Designing a minibinder for a Protaetiibacter oxidoreductase

The target is a deazaflavin-dependent oxidoreductase of the nitroreductase family, from Protaetiibacter. Its binding site combines helical surfaces, rich in hydrophobic residues and arginines, with neighbouring strands and loops.

Target sequence: MGFTPLPSGTYGAKQPTNRGIEGIITRYLVRQARKPRKPGSRNGAAVLALTTIGRKTGLERTNPVGYMEDGDGWLITASAAGGRYHPAWYYNLAENPDKAYIEVGGERIDVVATQLEPEEAERRFAEIIETSNRMTRRTLLGYRASTDRRIPILRLERA

The starting binder, a 64-residue minibinder with three helices: MEYGFTEEEIRRLVEIAKEVIGKMENEERREELARELREAKASGDIKKVVKAVLEILVPLVIYP

The two are predicted to dock like this:
Amino acid sequence: MGFTPLPSGTYGAKQPTNRGIEGIITRYLVRQARKPRKPGSRNGAAVLALTTIGRKTGLERTNPVGYMEDGDGWLITASAAGGRYHPAWYYNLAENPDKAYIEVGGERIDVVATQLEPEEAERRFAEIIETSNRMTRRTLLGYRASTDRRIPILRLERA
Amino acid sequence: MEYGFTEEEIRRLVEIAKEVIGKMENEERREELARELREAKASGDIKKVVKAVLEILVPLVIYP
Repeated sequence: MGFTPLPSGTYGAKQPTNRGIEGIITRYLVRQARKPRKPGSRNGAAVLALTTIGRKTGLERTNPVGYMEDGDGWLITASAAGGRYHPAWYYNLAENPDKAYIEVGGERIDVVATQLEPEEAERRFAEIIETSNRMTRRTLLGYRASTDRRIPILRLERA
Repeated sequence: MEYGFTEEEIRRLVEIAKEVIGKMENEERREELARELREAKASGDIKKVVKAVLEILVPLVIYP
């Protein structure tokens, strides 16, 4: 019961990379997502830990991902640092949208992913940008400007 | 520490932030972030340095 991935772009940014980011920052952010959430936090980065099943390996992969609350669900973006190609976890969800869970506010939640239609995705991406803190907003605007790739937006719902 | 990083990890995060900033193609963004990191370091307050580094690096990680 997967969804069809959007096409890749024809150009995109070559964003800076550093493997140390994945080690130190990822551990920190996953740890933060696993902590109970304090009420009233409004301007910090909202981060969840997303676990998907690698479509080629069958192994779990966990990524810290920014989100926006959407009713009883969550919106996440497949930004890939403004690159030409979608991130690996996007393809994992496209193939197995019901084999995923998130960790947020100290809770583990099994989820199902759906892909927003392109027009709605553009509107919700703009909303995510507008409601994010200054650094995040500048980062996302830069990603959007760097590629002709339509940025997929996925809605996660409790399974 | 408040963030749970060791001194070695903080040193490494600062070096990572400098490297990431230096590789950015957008000159205005590069200069802005470099200035913010320099100002935090000049304060002499390790908590401000860690905060600045995280503000630079976290968005790059959570919106891959």

Every structure and effect here is predicted by computer, not measured. Each round mutates the current lead, the best design so far. Mutation names always refer to the binder.

1. Q: Glu19, in the binder's first helix, hydrogen-bonds to target Asn18. Is E19F predicted to improve or spoil binding? A: Seemingly neither, so the lead stays. Phe19 finds no steady partner, which suggests the hydrogen bond is worth little.

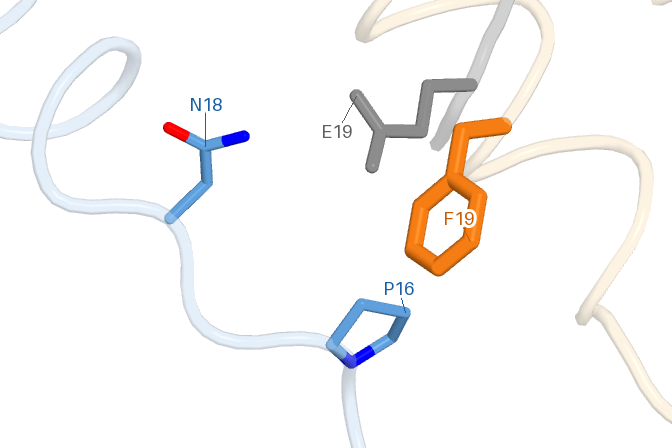
E19F near target Pro16 and Asn18, with the old side chain gray, the new one orange and target residues blue. The close-ups each come from a single predicted structure, whose polar contacts are dashed; a bond that most other predictions lack is treated as absent in the text.

2. Q: In the binder's second helix, Glu32 forms salt bridges with target Arg134 and Arg138, while Leu33 rests against target Met135. Is the predicted effect of E32Q/L33W enhancing, neutral or detrimental? A: Neutral, and neither mutation is kept. Gln32 has no lasting contact, and Trp33 still meets Met135. Either the salt bridges matter little or the larger ring makes up for them.

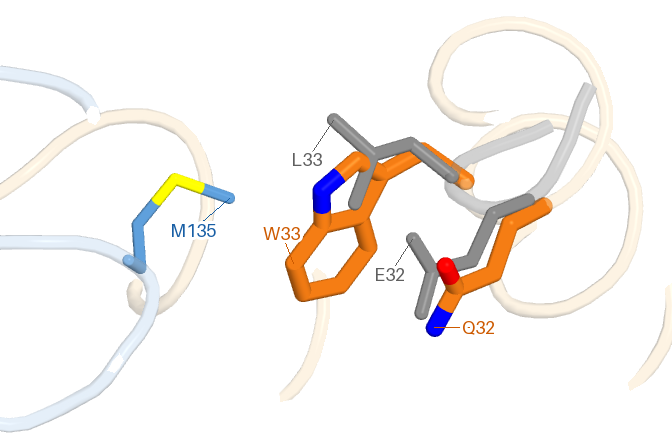
E32Q/L33W beside target Met135, with the old binder laid onto the new pose.

3. Q: The binder's Phe5, in its opening loop, lies against target Ile24 and Tyr28, and its first-helix Lys23 grazes target Pro16. Would F5Y/K23T be preferred over the current lead? A: No, the lead is predicted to bind far better. The variant cannot be placed on the target with confidence. A new hydroxyl may sit badly in a greasy contact, or threonine may weaken the helix; this round cannot separate the two.

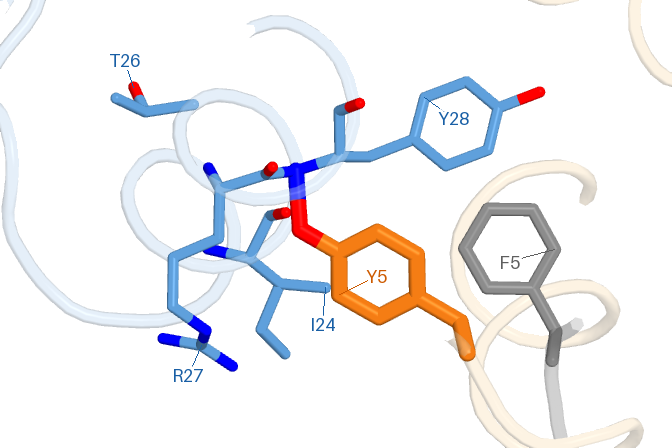
F5Y with target Ile24, Thr26, Arg27 and Tyr28.

4. Q: Does E32F, replacing only the glutamate paired with target Arg134 and Arg138, retain, exceed or fall short of the lead's predicted binding? A: It retains it, and the lead is unchanged. Phe32 merely brushes Arg134. Together with round 2, this suggests those salt bridges are dispensable, as water-exposed ones often are.

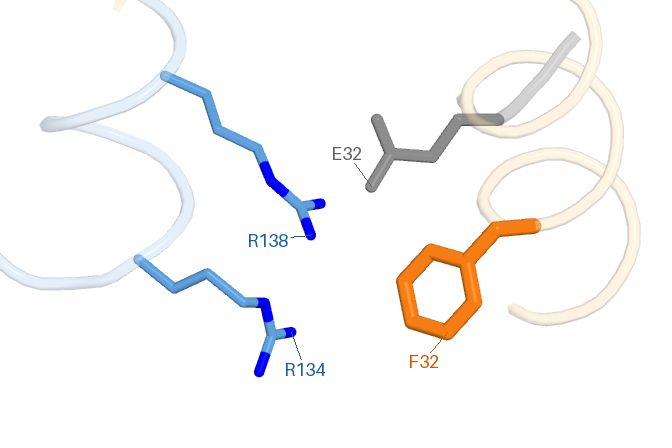
E32F with target Arg134 and Arg138.

5. Q: E32D/L60S shortens that same glutamate and replaces a third-helix leucine lightly touching target Thr139 and Tyr143. Does it strengthen predicted binding? A: No, binding gets weaker, so the pair is dropped. Asp32 holds no steady contact, and Ser60 only skims Tyr143. The binder's Arg29 and Leu33 also lose target Thr139 and Met135, respectively. Position 32 tolerates other changes, which casts suspicion on L60S, but both new residues are poorer helix formers and either could contribute.

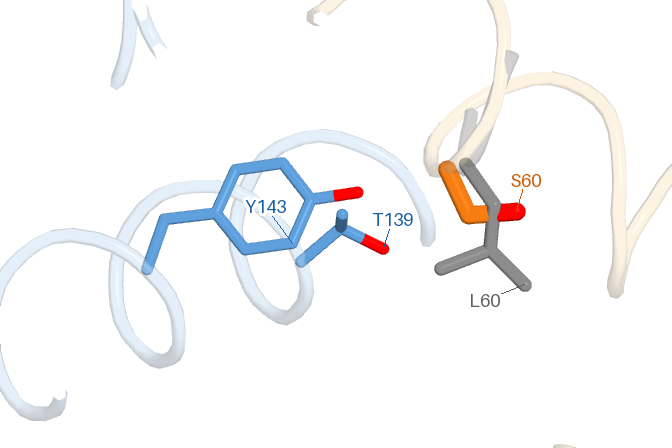
L60S with target Thr139 and Tyr143.

6. Q: Val58, in the binder's third helix, nestles against target Leu29. Is V58W predicted to bind less well than the current lead? A: Yes, far less well, and it is discarded. No reliable bound arrangement emerges. Tryptophan is probably too large for the space that valine fills.

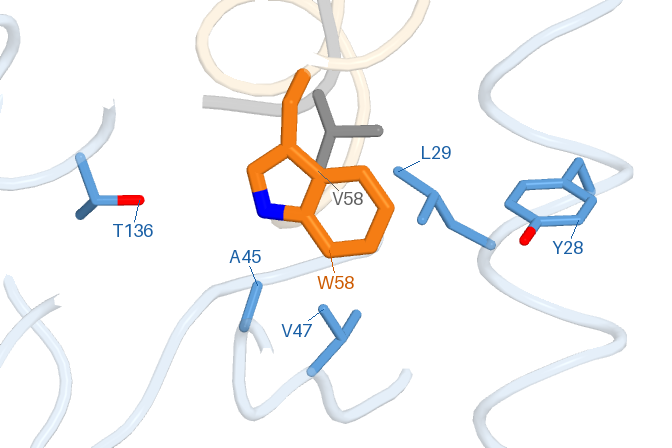
V58W, laid onto the earlier design's pose, with target Tyr28, Leu29, Ala45, Val47 and Thr136.

7. Q: The binder's third-helix Ala52 has no steady target contact, and its terminal Pro64 makes a backbone hydrogen bond with target Ala80. Is A52V/P64K expected to improve or spoil binding? A: It improves it greatly and becomes the current lead. Lys64 lies against target Glu22, while Val52 stays off the interface. Elsewhere, binder Glu9 gains contact with target Ile24, and binder Arg29 loses its hydrogen bond to target Thr139. A flexible, positive side chain beside a glutamate is the likelier explanation, though Val52 could help within the binder.

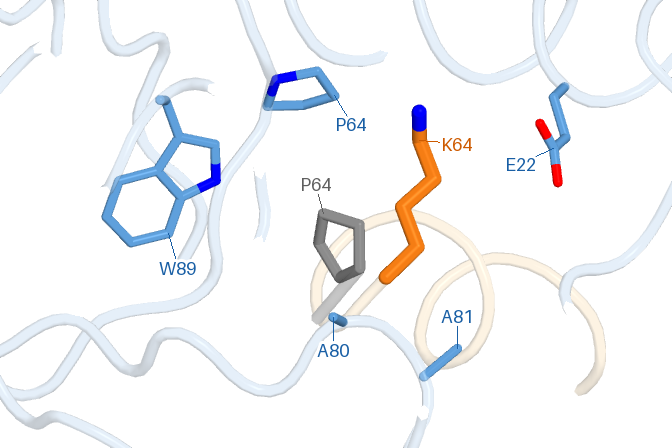
P64K with target Glu22, Pro64, Ala80, Ala81 and Trp89.

8. Q: Lys51, in the binder's third helix, makes no lasting contact with the target. Is K51E enhancing, neutral or detrimental to predicted affinity? A: Neutral, so it is not adopted. Glu51 also stays clear of the target, presumably too far away for the charge reversal to matter.

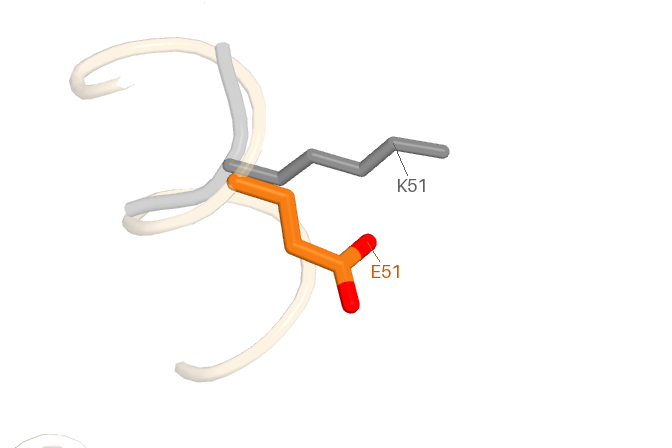
K51E, with no target residue close enough to be drawn.

9. Q: The binder's first-helix Arg12 grazes target Gly20, Ile21 and Ile24, and its third-helix Ile56 grazes target Met135. Would R12H/I56M be preferred over the current lead? A: No, the lead is predicted to bind better. His12 only brushes Ile24, and binder Glu9 loses its contact with that residue. Met56 settles against Met135, but that closer contact does not rescue the pair. Losing arginine's reach or charge may be the cost, although neither mutation is tested alone.

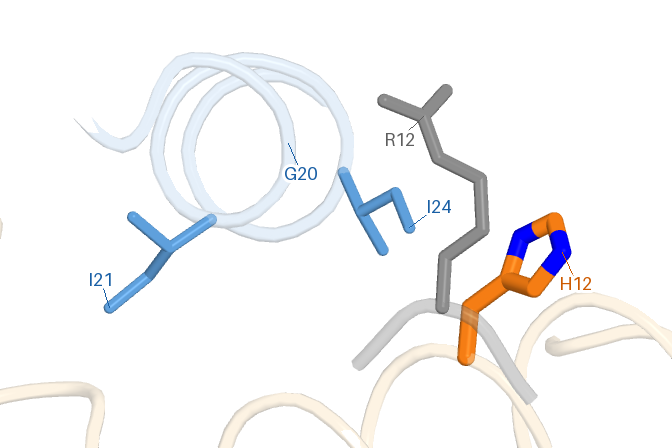
R12H with target Gly20, Ile21 and Ile24.

10. Q: Leu13, in the binder's first helix, presses on target Ile24 and Ile25. Does L13V retain, exceed or fall short of the lead's predicted binding? A: It retains it, and leucine stays. Val13 keeps Ile24 but not Ile25, while binder Tyr63 gains a hydrogen bond involving the backbone at target Ser79. A smaller hydrophobic residue appears sufficient here.

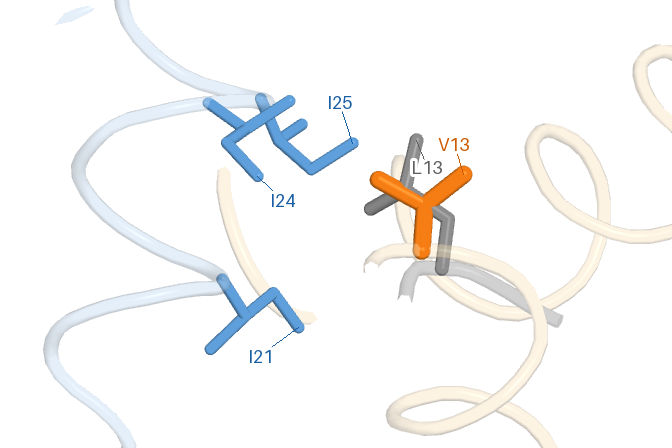
L13V with target Ile21, Ile24 and Ile25.

11. Q: Arg29, in the binder's second helix, lies against target Arg138, bringing like charges together. Does R29L strengthen predicted binding? A: Yes, and it becomes the current lead. The binder's Leu29 keeps the Arg138 contact, and its Met24 now meets target Met135 and Arg138. Leucine probably removes the repulsion while still covering the hydrocarbon stem of the target's arginine.

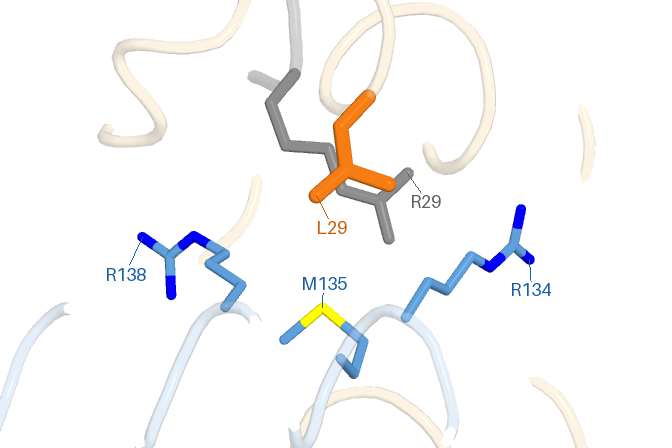
R29L with target Arg134, Met135 and Arg138.

12. Q: Binder Phe5 contacts target Ile24 and Tyr28, and binder Lys64 now forms a salt bridge with target Glu22. Is F5L/K64R predicted to bind less well than the current lead? A: Yes, less well, so both are set aside. Arg64 preserves the salt bridge, whereas Leu5 keeps Tyr28 but loses Ile24. That points toward the lost phenylalanine ring without ruling out a cost from arginine.

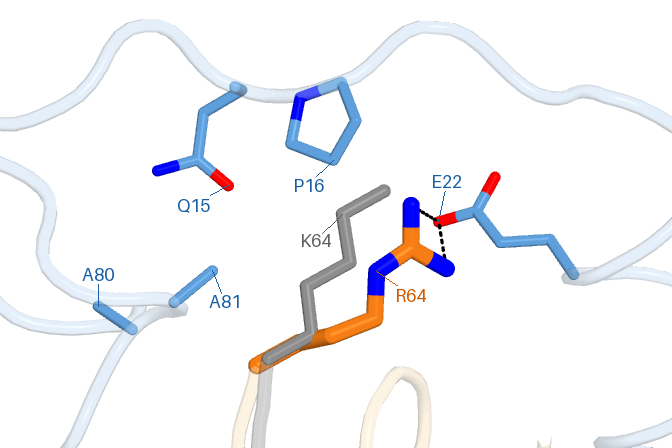
K64R with target Gln15, Pro16, Glu22, Ala80 and Ala81.

13. Q: In the current lead, binder Arg12 hydrogen-bonds to the backbone of target Arg19. Is R12D predicted to improve or spoil binding? A: It spoils it, and arginine stays. Asp12 makes only glancing contact with target Ile21. Like histidine in round 9, it lacks arginine's length and dependable positive charge, which probably help in reaching the target's backbone carbonyls.

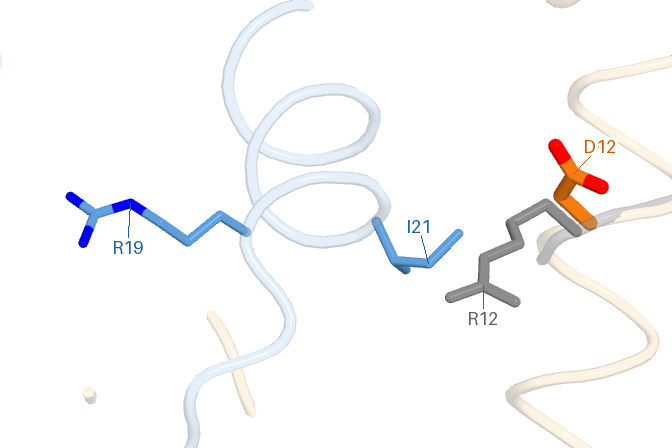
R12D with target Arg19 and Ile21.

14. Q: The binder's first-helix Ile16 rests on target Ile21, while its Ile56 lightly touches target Met135. Is the predicted effect of I16A/I56V enhancing, neutral or detrimental? A: Enhancing, and both enter the current lead. Ala16 and Val56 keep the same partners, and binder Met24 loses target Arg138, so the contacts do not explain the gain. Smaller side chains may allow a closer fit, or alanine may steady its helix, but neither mutation can claim the credit alone.

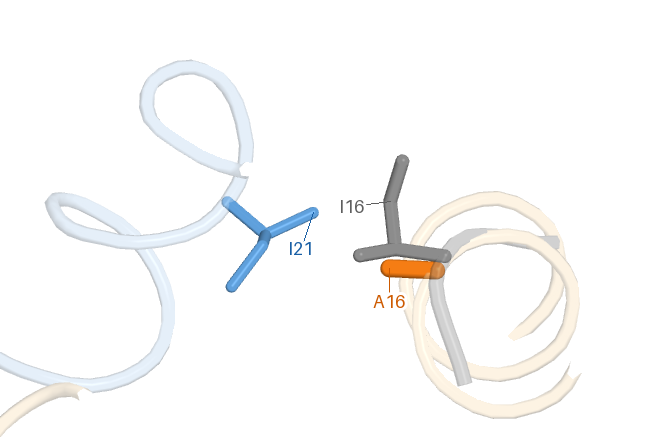
I16A with target Ile21.

15. Q: In the binder's third helix, Leu60 skims target Thr139 and Tyr143. Its neighbour Ile62 sits against target Val47, Pro64, Val65 and Gly66, with a backbone hydrogen bond to Gly66. Would L60I/I62L be preferred over the current lead? A: No, neither design is predicted to bind better, so the lead stands. Ile60 gains a backbone hydrogen bond to Tyr143. Leu62 keeps the packing and adds target Leu29, but loses the Gly66 bond, and binder Tyr63 loses its bond to target Ala80. Gains and losses may simply cancel.

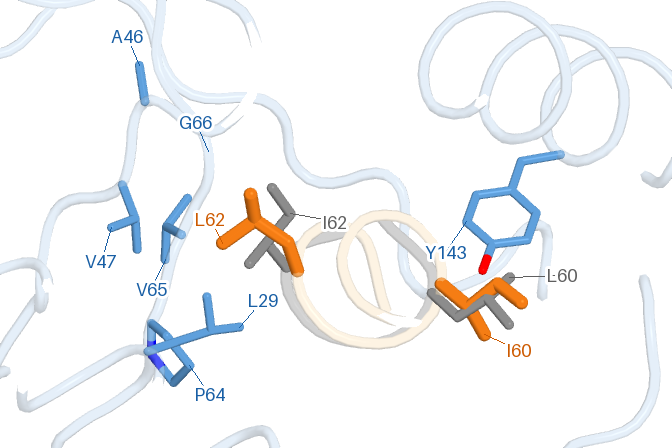
L60I/I62L with target Leu29, Val47, Pro64, Val65, Gly66 and Tyr143.

16. Q: The binder's Tyr63, ending its third helix, lies against target Gly66, Thr136, Leu140 and Tyr143 and makes backbone hydrogen bonds with target Ser79, Ala80 and Ala81. Does Y63I retain, exceed or fall short of the lead's predicted binding? A: It falls short and is not kept. Ile63 holds Ala81, Leu140 and Tyr143 and adds target Thr139, but gives up the rest. The long aromatic side chain probably fills this pocket and positions the binder's backbone in a way isoleucine cannot.

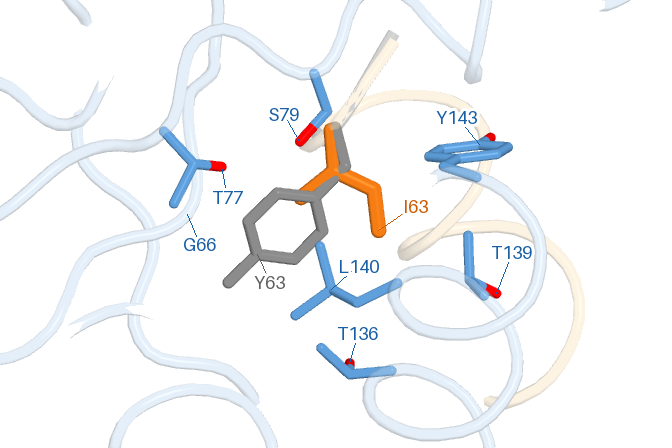
Y63I with target Gly66, Thr77, Ser79, Thr136, Thr139, Leu140 and Tyr143.

The best design overall comes from round 14 and carries I16A/R29L/A52V/I56V/P64K. It has a confidently modelled interface and is predicted to bind far better than the starting binder.

Final sequence: MEYGFTEEEIRRLVEAAKEVIGKMENEELREELARELREAKASGDIKKVVKVVLEVLVPLVIYK

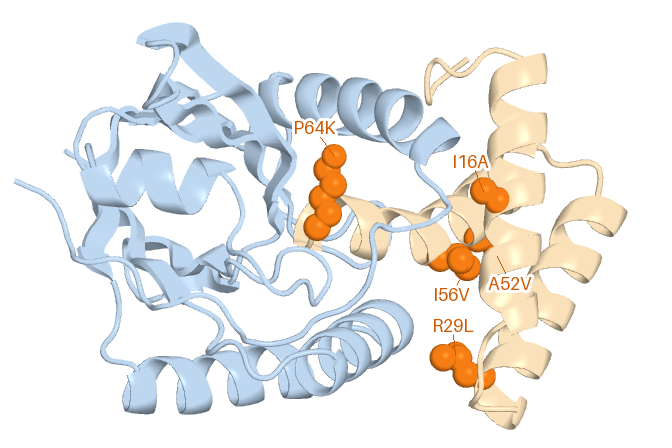
The final complex, with the target pale blue, the binder pale orange and side chains that differ from the start as orange spheres.

So what does this target want? The predictions favor a hydrophobic face against its Ile21, Ile24, Ile25, Tyr28 and Leu29. On the binder, that means phenylalanine at 5, leucine or valine at 13, and compact valine at 58. They also favor tyrosine at 63 in the pocket by target Thr136 and Leu140, with isoleucine or leucine at 62 against the target's strands. Alanine at 16 and valine at 56 are favored as a pair.

For charge, the predictions favor binder arginine at 12, uncharged leucine at 29 beside target Arg138, and lysine at 64 beside target Glu22, the last introduced together with Val52. Binder positions 19, 32 and 51 look tolerant. They argue against tryptophan at 58, aspartate at 12, isoleucine at 63 and a positive charge at 29. Replacing Phe5 or putting serine at 60 also looks risky, though that evidence comes only from paired mutations.